The binder, a nanobody, covers a largely helical surface of a Fis family transcriptional regulator from Nitrobacteraceae. This surface combines nonpolar side chains near the N-terminus, a short turn between helices and a helical face rich in charged residues, with a C-terminal loop alongside.

Target sequence: MDMFAPSSDPSEVVTMLIGATVHEVERELMLQTLARCDGNRTHAARVLGVSVRTMRNKIRQYSADGADVPAHG

Starting nanobody: QVQLQESGGGLVQAGGSLRLSCAASGTLSRANIMGWYRQAPGKEREFVAAINTVGYTLYADSVKGRFTISRDNAKNTVYLQMNSLKPEDTAVYYCAVKLFPSTGPSRSYYWGQGTQVTVSS

In silico complex, binder last:
């Protein structure tokens, strides 16, 4: 169930992100992508269009900041 | 950890009004989305309305023009003003909050226990 996105209009969905910083949006997108890739960092990097090194560096930063990073499973 | 407590439900005649409240306690992210869902017996839980920290709102088509969502950021409280109530609005209404960013993929949504709204014809 999509809790906060019942609209067919993508602009309404993006509008609900207003108030978050670019870094907050980036972190959420990266962690949610990683979870849907079962913690596979190489696959998540491909989906996000970033290098594997970038993905690993961001995940290290998020983990150091206290985020629950999805484990490869 | 976020805890949500709904109030304001009850029995009302068709055409009447109710105001639901939901107070959030615990640690909320600076940016978050609060909202309301409802579940009628034998049906799936459905979206009703949402509001973000800066006041942008989103409504299900079935409630547009009749329901108004609002929030008080100082109290971490969301409200649902329900006007022109119909028997099909009868449901358990659940408050929800999505943290943004979440602390992890599985800890981004929190739900209240629900409050019953019954609209008699």
């Amino acid at each position: 169930m999509d809790m906060f996105a019942p609209s067919s209009d993508p602009s309404e969905v993006v509008t609900m992100l207003i108030g978050a910083t670019v870094h907050e949006v980036e972190r959420e997108l990266m962690l949610q992508t990683l979870a849907r890739c079962d913690g596979n960092r190489t696959h998540a990097a491909r989906v996000l269009g970033v290098s594997v090194r970038t993905m690993r560096n961001k995940i290290r930063q998020y983990s150091a900041d206290g985020a629950d990073v999805p484990a490869h499973g | 950890q976020v805890q949500l407590q709904e109030s304001g439900g009850g029995l009302v005649q068709a055409g009447g009004s109710l105001r639901l409240s939901c107070a959030a306690s615990g640690t909320l992210s600076r940016a978050n989305i609060m909202g309301w869902y409802r579940q009628a017996p034998g049906k799936e839980r459905e979206f009703v309305a949402a509001i973000n920290t800066v006041g942008y709102t989103l409504y299900a088509d079935s409630v547009k023009g009749r329901f108004t969502i609002s929030r008080d950021n100082a109290k971490n409280t969301v409200y649902l003003q329900m006007n022109s109530l119909k028997p099909e609005d009868t449901a358990v209404y659940y408050c929800a909050v999505k943290l943004f960013p979440s602390t992890g993929p599985s800890r981004s949504y929190y739900w209240g226990q629900g409050t019953q709204v019954t609209v008699s014809s």

Numbering runs sequentially along each chain and follows no antibody scheme. All structures and outcomes here are computed from models of the interface, not measured. Each mutant is made from the running best and compared with it, beginning with the starting nanobody.

## Mutant 1

Problem: What happens with I33M in CDR1 and I51F in CDR2?

Solution: The pair is predicted to be severely damaging. Binder I33 rests against target F4 and M16, while binder I51 only grazes M16. The mutant cannot be placed reliably on the target, so its contacts are unknown. Longer or bulkier side chains may fit poorly here, but neither substitution can be blamed alone.

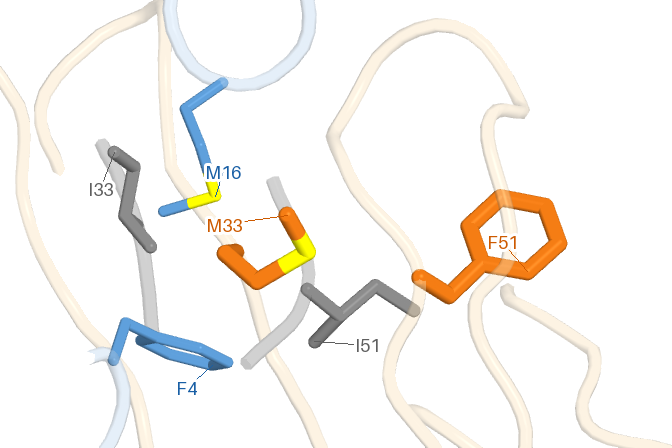
I33M and I51F near target F4 and M16, with old side chains gray, new ones orange and target residues blue. Each close-up shows one of several predicted models, with close polar atoms joined by dashes; a bond that most other predictions lack is treated as absent in the text.

## Mutant 2

Problem: How does the design fare with V54E in CDR2 and K98F in CDR3?

Solution: This mutant is predicted to be highly advantageous and becomes the running best. Binder K98 forms a salt bridge with target E28, whereas F98 lies against both E28 and M3. Binder E54 keeps valine's contact with target I18 and adds G19. Covering the nonpolar methionine may outweigh the lost charge pair, although the substitutions are not separated and other CDR3 contacts also shift.

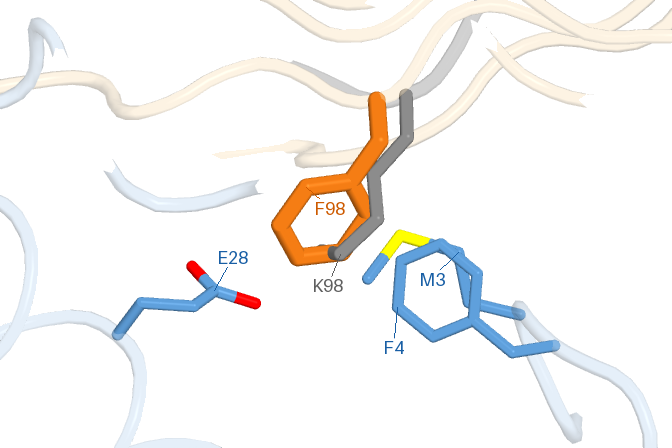
K98F with target M3, F4 and E28.

## Mutant 3

Problem: What do T103H and S108N, both in CDR3, do?

Solution: They are predicted to be damaging. Binder T103 sits against target D65, but histidine finds no lasting partner. Binder S108 hydrogen-bonds to target E28, while asparagine only brushes E28 and Q32. The loop also loses backbone hydrogen bonds to target R27, suggesting that the smaller hydroxyl side chains seat it better.

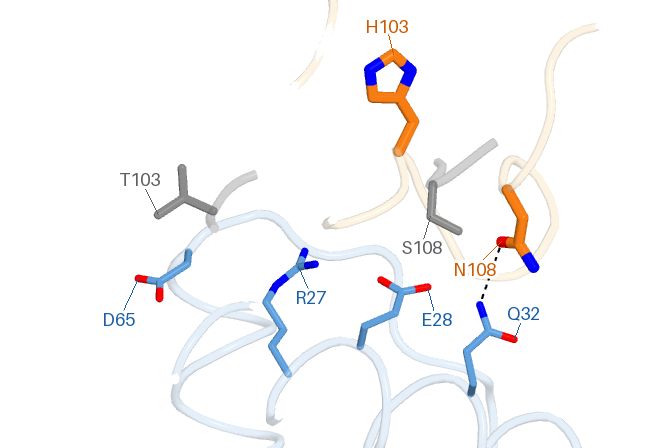
S108N and T103H with target R27, E28, Q32 and D65.

## Mutant 4

Problem: What follows from placing two leucines in CDR3, P101L and Y109L?

Solution: The result is predicted to be advantageous, and both leucines enter the running best. Binder L101 lacks proline's backbone hydrogen bond to target R27 and only skims E24 and R27. At binder position 109, contact moves from target M1 to M3. Leucine suits a methionine neighbour, but the contacts do not clearly explain the gain.

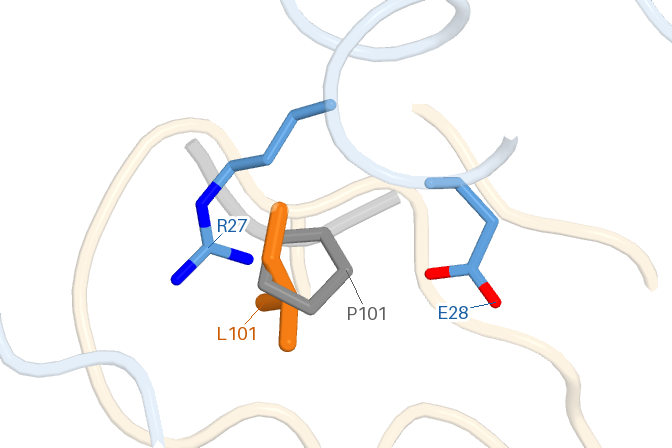
P101L with target R27 and E28.

## Mutant 5

Problem: How do two acidic substitutions, L58E in CDR2 and G104D in CDR3, affect the design?

Solution: Together they are predicted to be strongly damaging. Binder L58 contacts target S8, E12 and M16; glutamate keeps only E12, bringing like charges together. The backbone of binder G104 hydrogen-bonds to target R27 and to the backbones of D65 and A67, whereas aspartate holds no stable contact. Both repulsion and an unseated loop probably contribute.

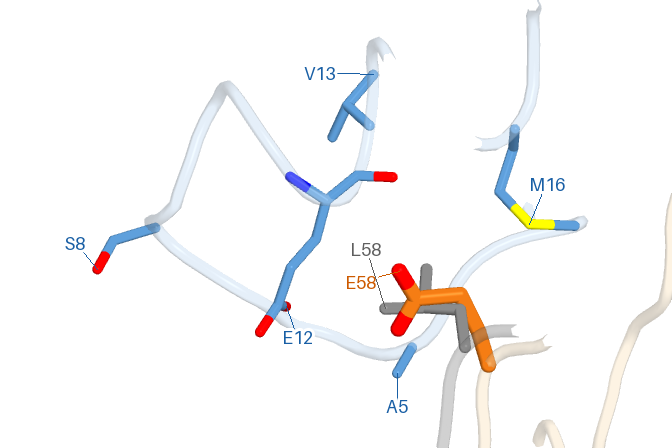
L58E with target A5, S8, E12, V13 and M16.

## Mutant 6

Problem: What is the effect of E54H in CDR2 with G104S in CDR3?

Solution: A very damaging effect is predicted. Binder H54 makes only faint contact with target I18 and G19, where glutamate sits closely. Binder S104 keeps the hydrogen bond to target R27 but loses the backbone pairing with D65 and A67. Even a small side chain may disturb a loop shape that glycine allows, though the histidine could share the blame.

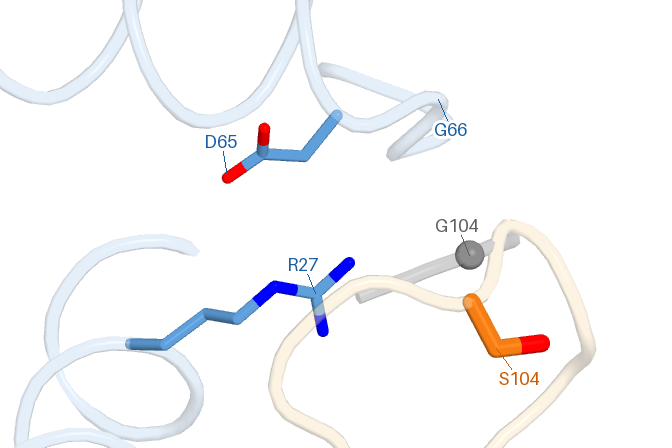
G104S with target R27, D65 and G66.

## Mutant 7

Problem: Where do E54I in CDR2 and S106H in CDR3 leave the design?

Solution: They are predicted to be tolerated, with essentially no change, and are not carried forward. Binder I54 covers target I18 and G19 as glutamate does, so that contact seems not to need a charge. Binder S106 hydrogen-bonds to the backbone of target D68. Histidine reaches D68 through its own backbone, hydrogen-bonds to target E28 and lies against E28, L31 and Q32, yet these added contacts bring no net gain.

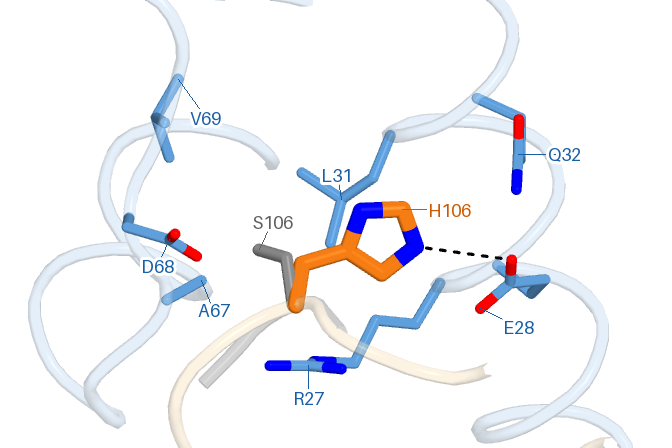
S106H with target R27, E28, L31, Q32, A67, D68 and V69.

## Mutant 8

Problem: What happens when CDR3 takes two lysines, S102K and S108K?

Solution: This pair is predicted to be damaging. Binder K102 keeps serine's backbone hydrogen bond to target H23, adds one to R27 and leans on H23 and E24. Binder K108 replaces a hydrogen bond to target E28 with a salt bridge. The contacts do not account for the loss; confining and dehydrating long, charged side chains may cost more than it returns.

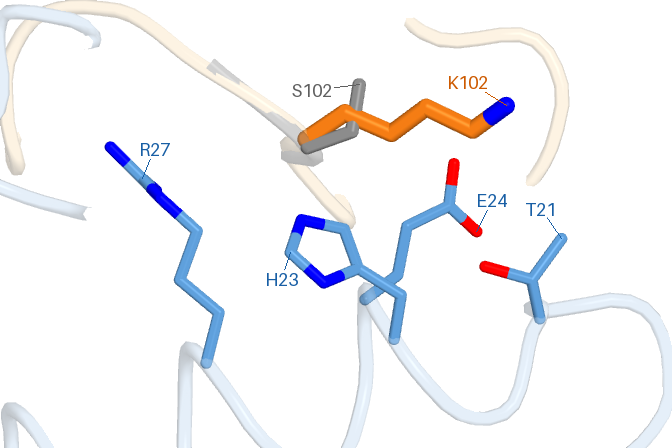
S102K with target T21, H23, E24 and R27.

## Mutant 9

Problem: How does CDR3 respond to T103R and P105H?

Solution: The mutant is predicted to be severely damaging. Binder R103 only grazes target D65, against which threonine rests. Binder P105 lightly touches target R27 and G66 through D68, but histidine brushes only G66. Between them, binder G104 loses its hydrogen bonds to target R27 and D65, so bulky neighbours may displace the glycine.

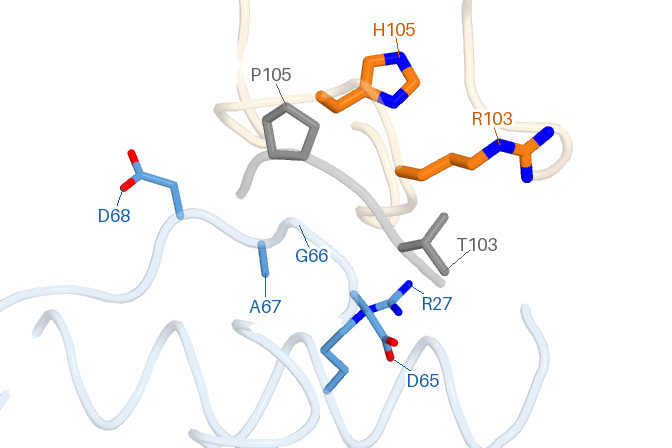
P105H and T103R with target R27, D65, G66, A67 and D68.

## Mutant 10

Problem: What comes of L58F in CDR2 with F100N and L109P in CDR3?

Solution: The combination is predicted to be highly damaging. In the running best, binder L58 meets target S8, E12 and M16, binder F100 covers target L17, A20 and E24, and binder L109 meets target M3. No dependable model of the mutant complex emerges. Crowding at 58, loss of the aromatic ring at 100 and backbone restriction at 109 are all plausible causes.

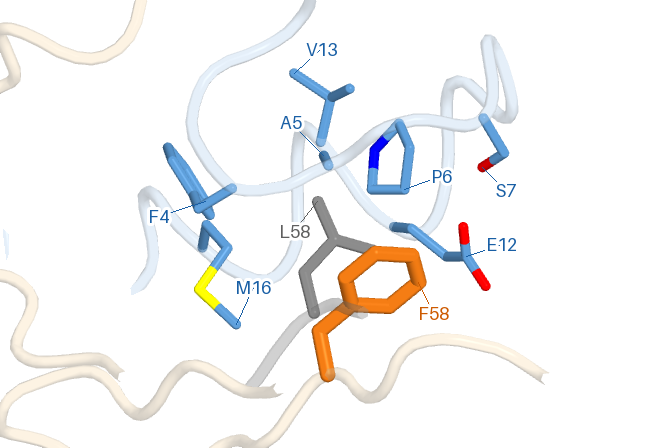
L58F with target F4, A5, P6, S7, E12, V13 and M16.

## Mutant 11

Problem: What if R30D in CDR1 accompanies T103I and G104T in CDR3?

Solution: These substitutions are predicted to be strongly damaging. Binder R30 makes a salt bridge with target E24 and a hydrogen bond to the G19 backbone; the shorter, negative aspartate makes neither. Binder I103 touches target A67 instead of D65, and binder T104 loses all of glycine's hydrogen bonds. Two separate attachment points appear to give way together.

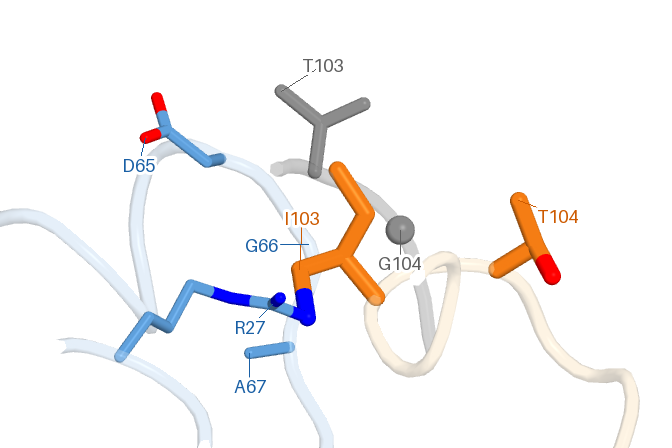
G104T and T103I with target R27, D65, G66 and A67.

## Mutant 12

Problem: How does a mutant with Y56S in CDR2 and S102I and G104R in CDR3 compare?

Solution: It is predicted to be very damaging. Binder Y56 lies over target T15 and I18, whereas serine scarcely reaches T15 and M16. Binder I102 touches target H23 but loses the backbone hydrogen bond to it. Binder R104 still pairs with target D65 and now contacts G66, but gives up R27 and A67. Lost nonpolar cover and lost backbone bonds may both matter.

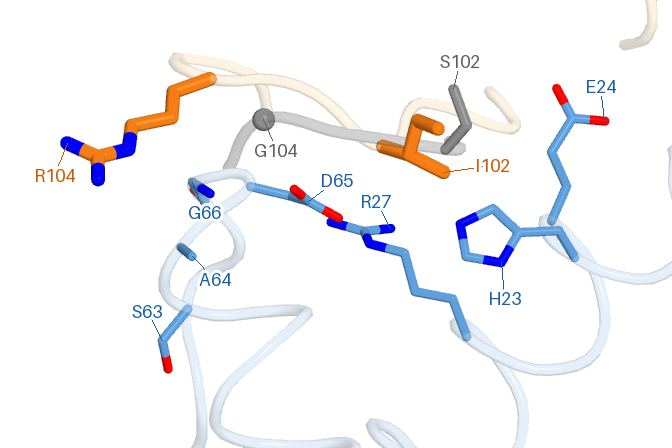
G104R and S102I with target H23, E24, R27, S63, A64, D65 and G66.

## Mutant 13

Problem: What do G35D in CDR1 and F98Y in CDR3 bring?

Solution: The pair is predicted to be tolerated but neutral, so the running best stands. Binder Y98 preserves phenylalanine's contacts with target M3 and E28 and adds a hydrogen bond to E28. Binder D35 just reaches target M3, where glycine has no regular contact. The new bond may be offset by the cost of putting polar groups near methionine.

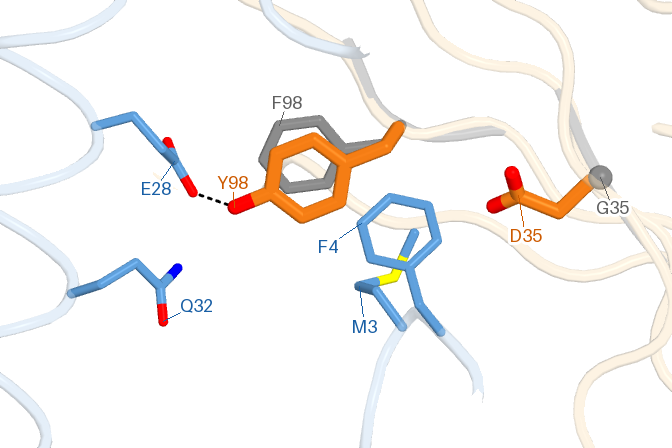
F98Y and G35D with target M3, F4, E28 and Q32.

## Mutant 14

Problem: What results from Y56L in CDR2 with L101D and G104N in CDR3?

Solution: A severely damaging outcome is predicted. Binder L56 retains tyrosine's contacts with target T15 and I18, and binder D101 turns a glancing contact with target R27 into a salt bridge. Binder N104, however, trades glycine's backbone hydrogen bonds for contact with target D68. That seems the likeliest cause, although it is not tested alone.

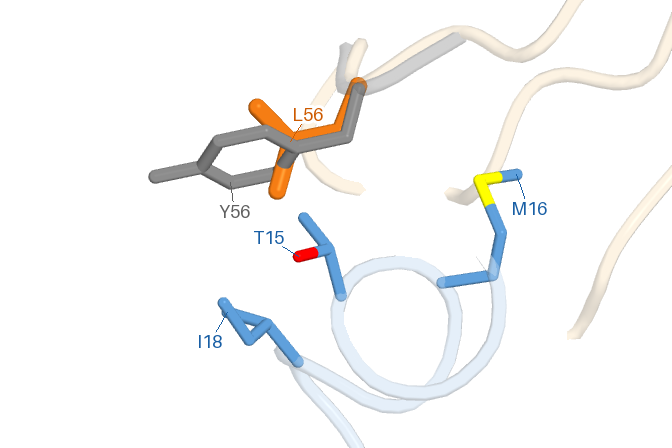
Y56L with target T15, M16 and I18.

## Mutant 15

Problem: What happens when T103G and G104S move the CDR3 glycine one place earlier?

Solution: The move is predicted to be highly damaging. Binder G103 loses threonine's contact with target D65 and only skims L31 and D68. Binder S104 grazes target D68, without the bonds to R27, D65 and A67. Flexibility next door apparently cannot replace the original threonine and glycine arrangement.

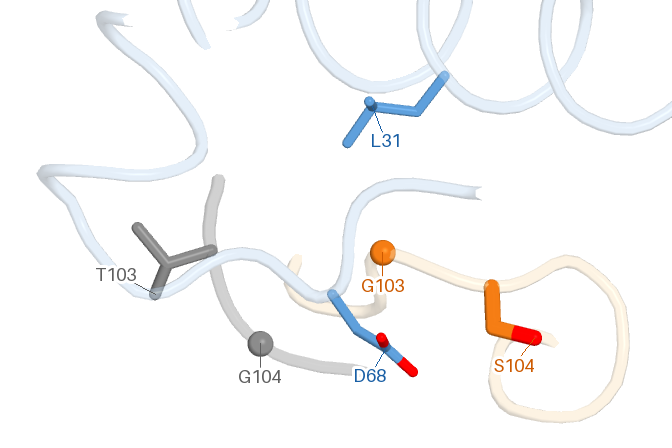
G104S and T103G with target L31 and D68, the old binder laid onto the new pose.

## Mutant 16

Problem: How do F98Q, L101R and L109Q in CDR3 fare?

Solution: The set is predicted to be advantageous and becomes the running best. Binder Q98 keeps contact with target M3 and hydrogen-bonds to E28, which may suit a site that is part nonpolar and part charged. Binder R101, like leucine, only brushes target E24 and R27. Binder Q109 exchanges close contact with target M3 for light touches on M1, M3 and Q32. No single substitution can take the credit.

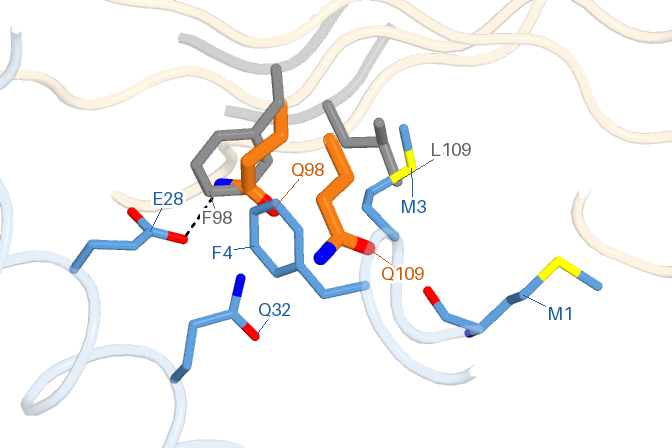
F98Q and L109Q with target M1, M3, F4, E28 and Q32.

## Mutant 17

Problem: What is the effect of P105S and S108T in CDR3?

Solution: They are predicted to be strongly damaging. Binder S108 hydrogen-bonds to target E28 and Q32, but threonine hardly engages either. Binder S105, like proline, has only light contact around target G66 and D68, while binder S106 loses a backbone hydrogen bond to D68. Threonine's extra methyl may misalign the hydroxyl, and proline may help hold the loop's shape.

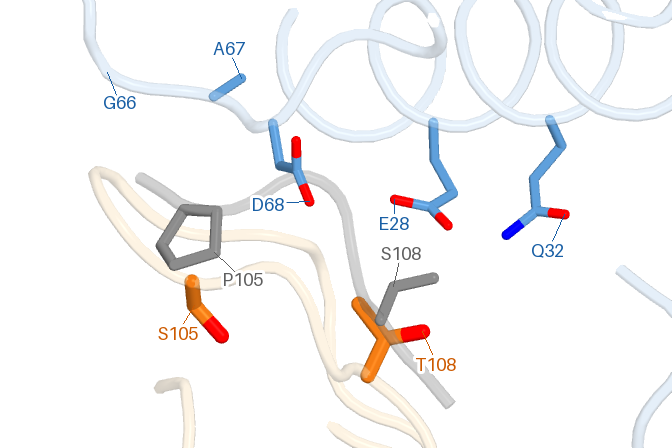
S108T and P105S with target E28, Q32, G66, A67 and D68.

## The interface as a whole

The best design overall is mutant 16: QVQLQESGGGLVQAGGSLRLSCAASGTLSRANIMGWYRQAPGKEREFVAAINTEGYTLYADSVKGRFTISRDNAKNTVYLQMNSLKPEDTAVYYCAVQLFRSTGPSRSQYWGQGTQVTVSS

It differs from the start by V54E, K98Q, P101R and Y109Q. Together these are predicted to be highly advantageous, and the interface is modelled with confidence.

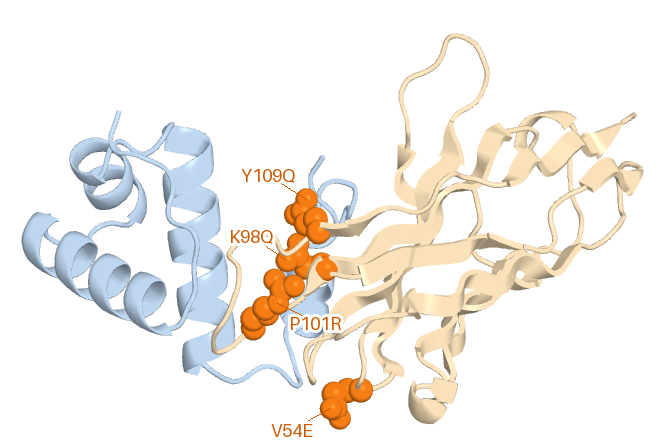
The final complex, with the target pale blue, the binder pale orange and side chains that differ from the start as orange spheres.

Because substitutions always come in groups, the preferences of single positions are inferences. Over target T15 to A20, the predictions favor nonpolar or aromatic cover from binder I33, Y56, L58 and F100. Binder N52 and R30 hydrogen-bond to the target backbone there, and R30 also pairs with target E24. Binder position 54 accepts glutamate or isoleucine. Position 98 favors an uncharged side chain that reaches both target M3 and E28, as glutamine, phenylalanine and tyrosine do. Binder R101 and Q109 touch only lightly, and their roles are less clear.

Along target R27 to Q32 and D65 to D68, the predictions favor a compact binder loop that keeps S102, T103, G104, P105 and S108. The most consistent signal is binder G104, whose backbone bridges the two target regions: every mutant replacing it is predicted to be strongly damaging. The models argue against adding bulk around this glycine, placing an acid beside target E12, and trading the loop's small residues for extra salt bridges.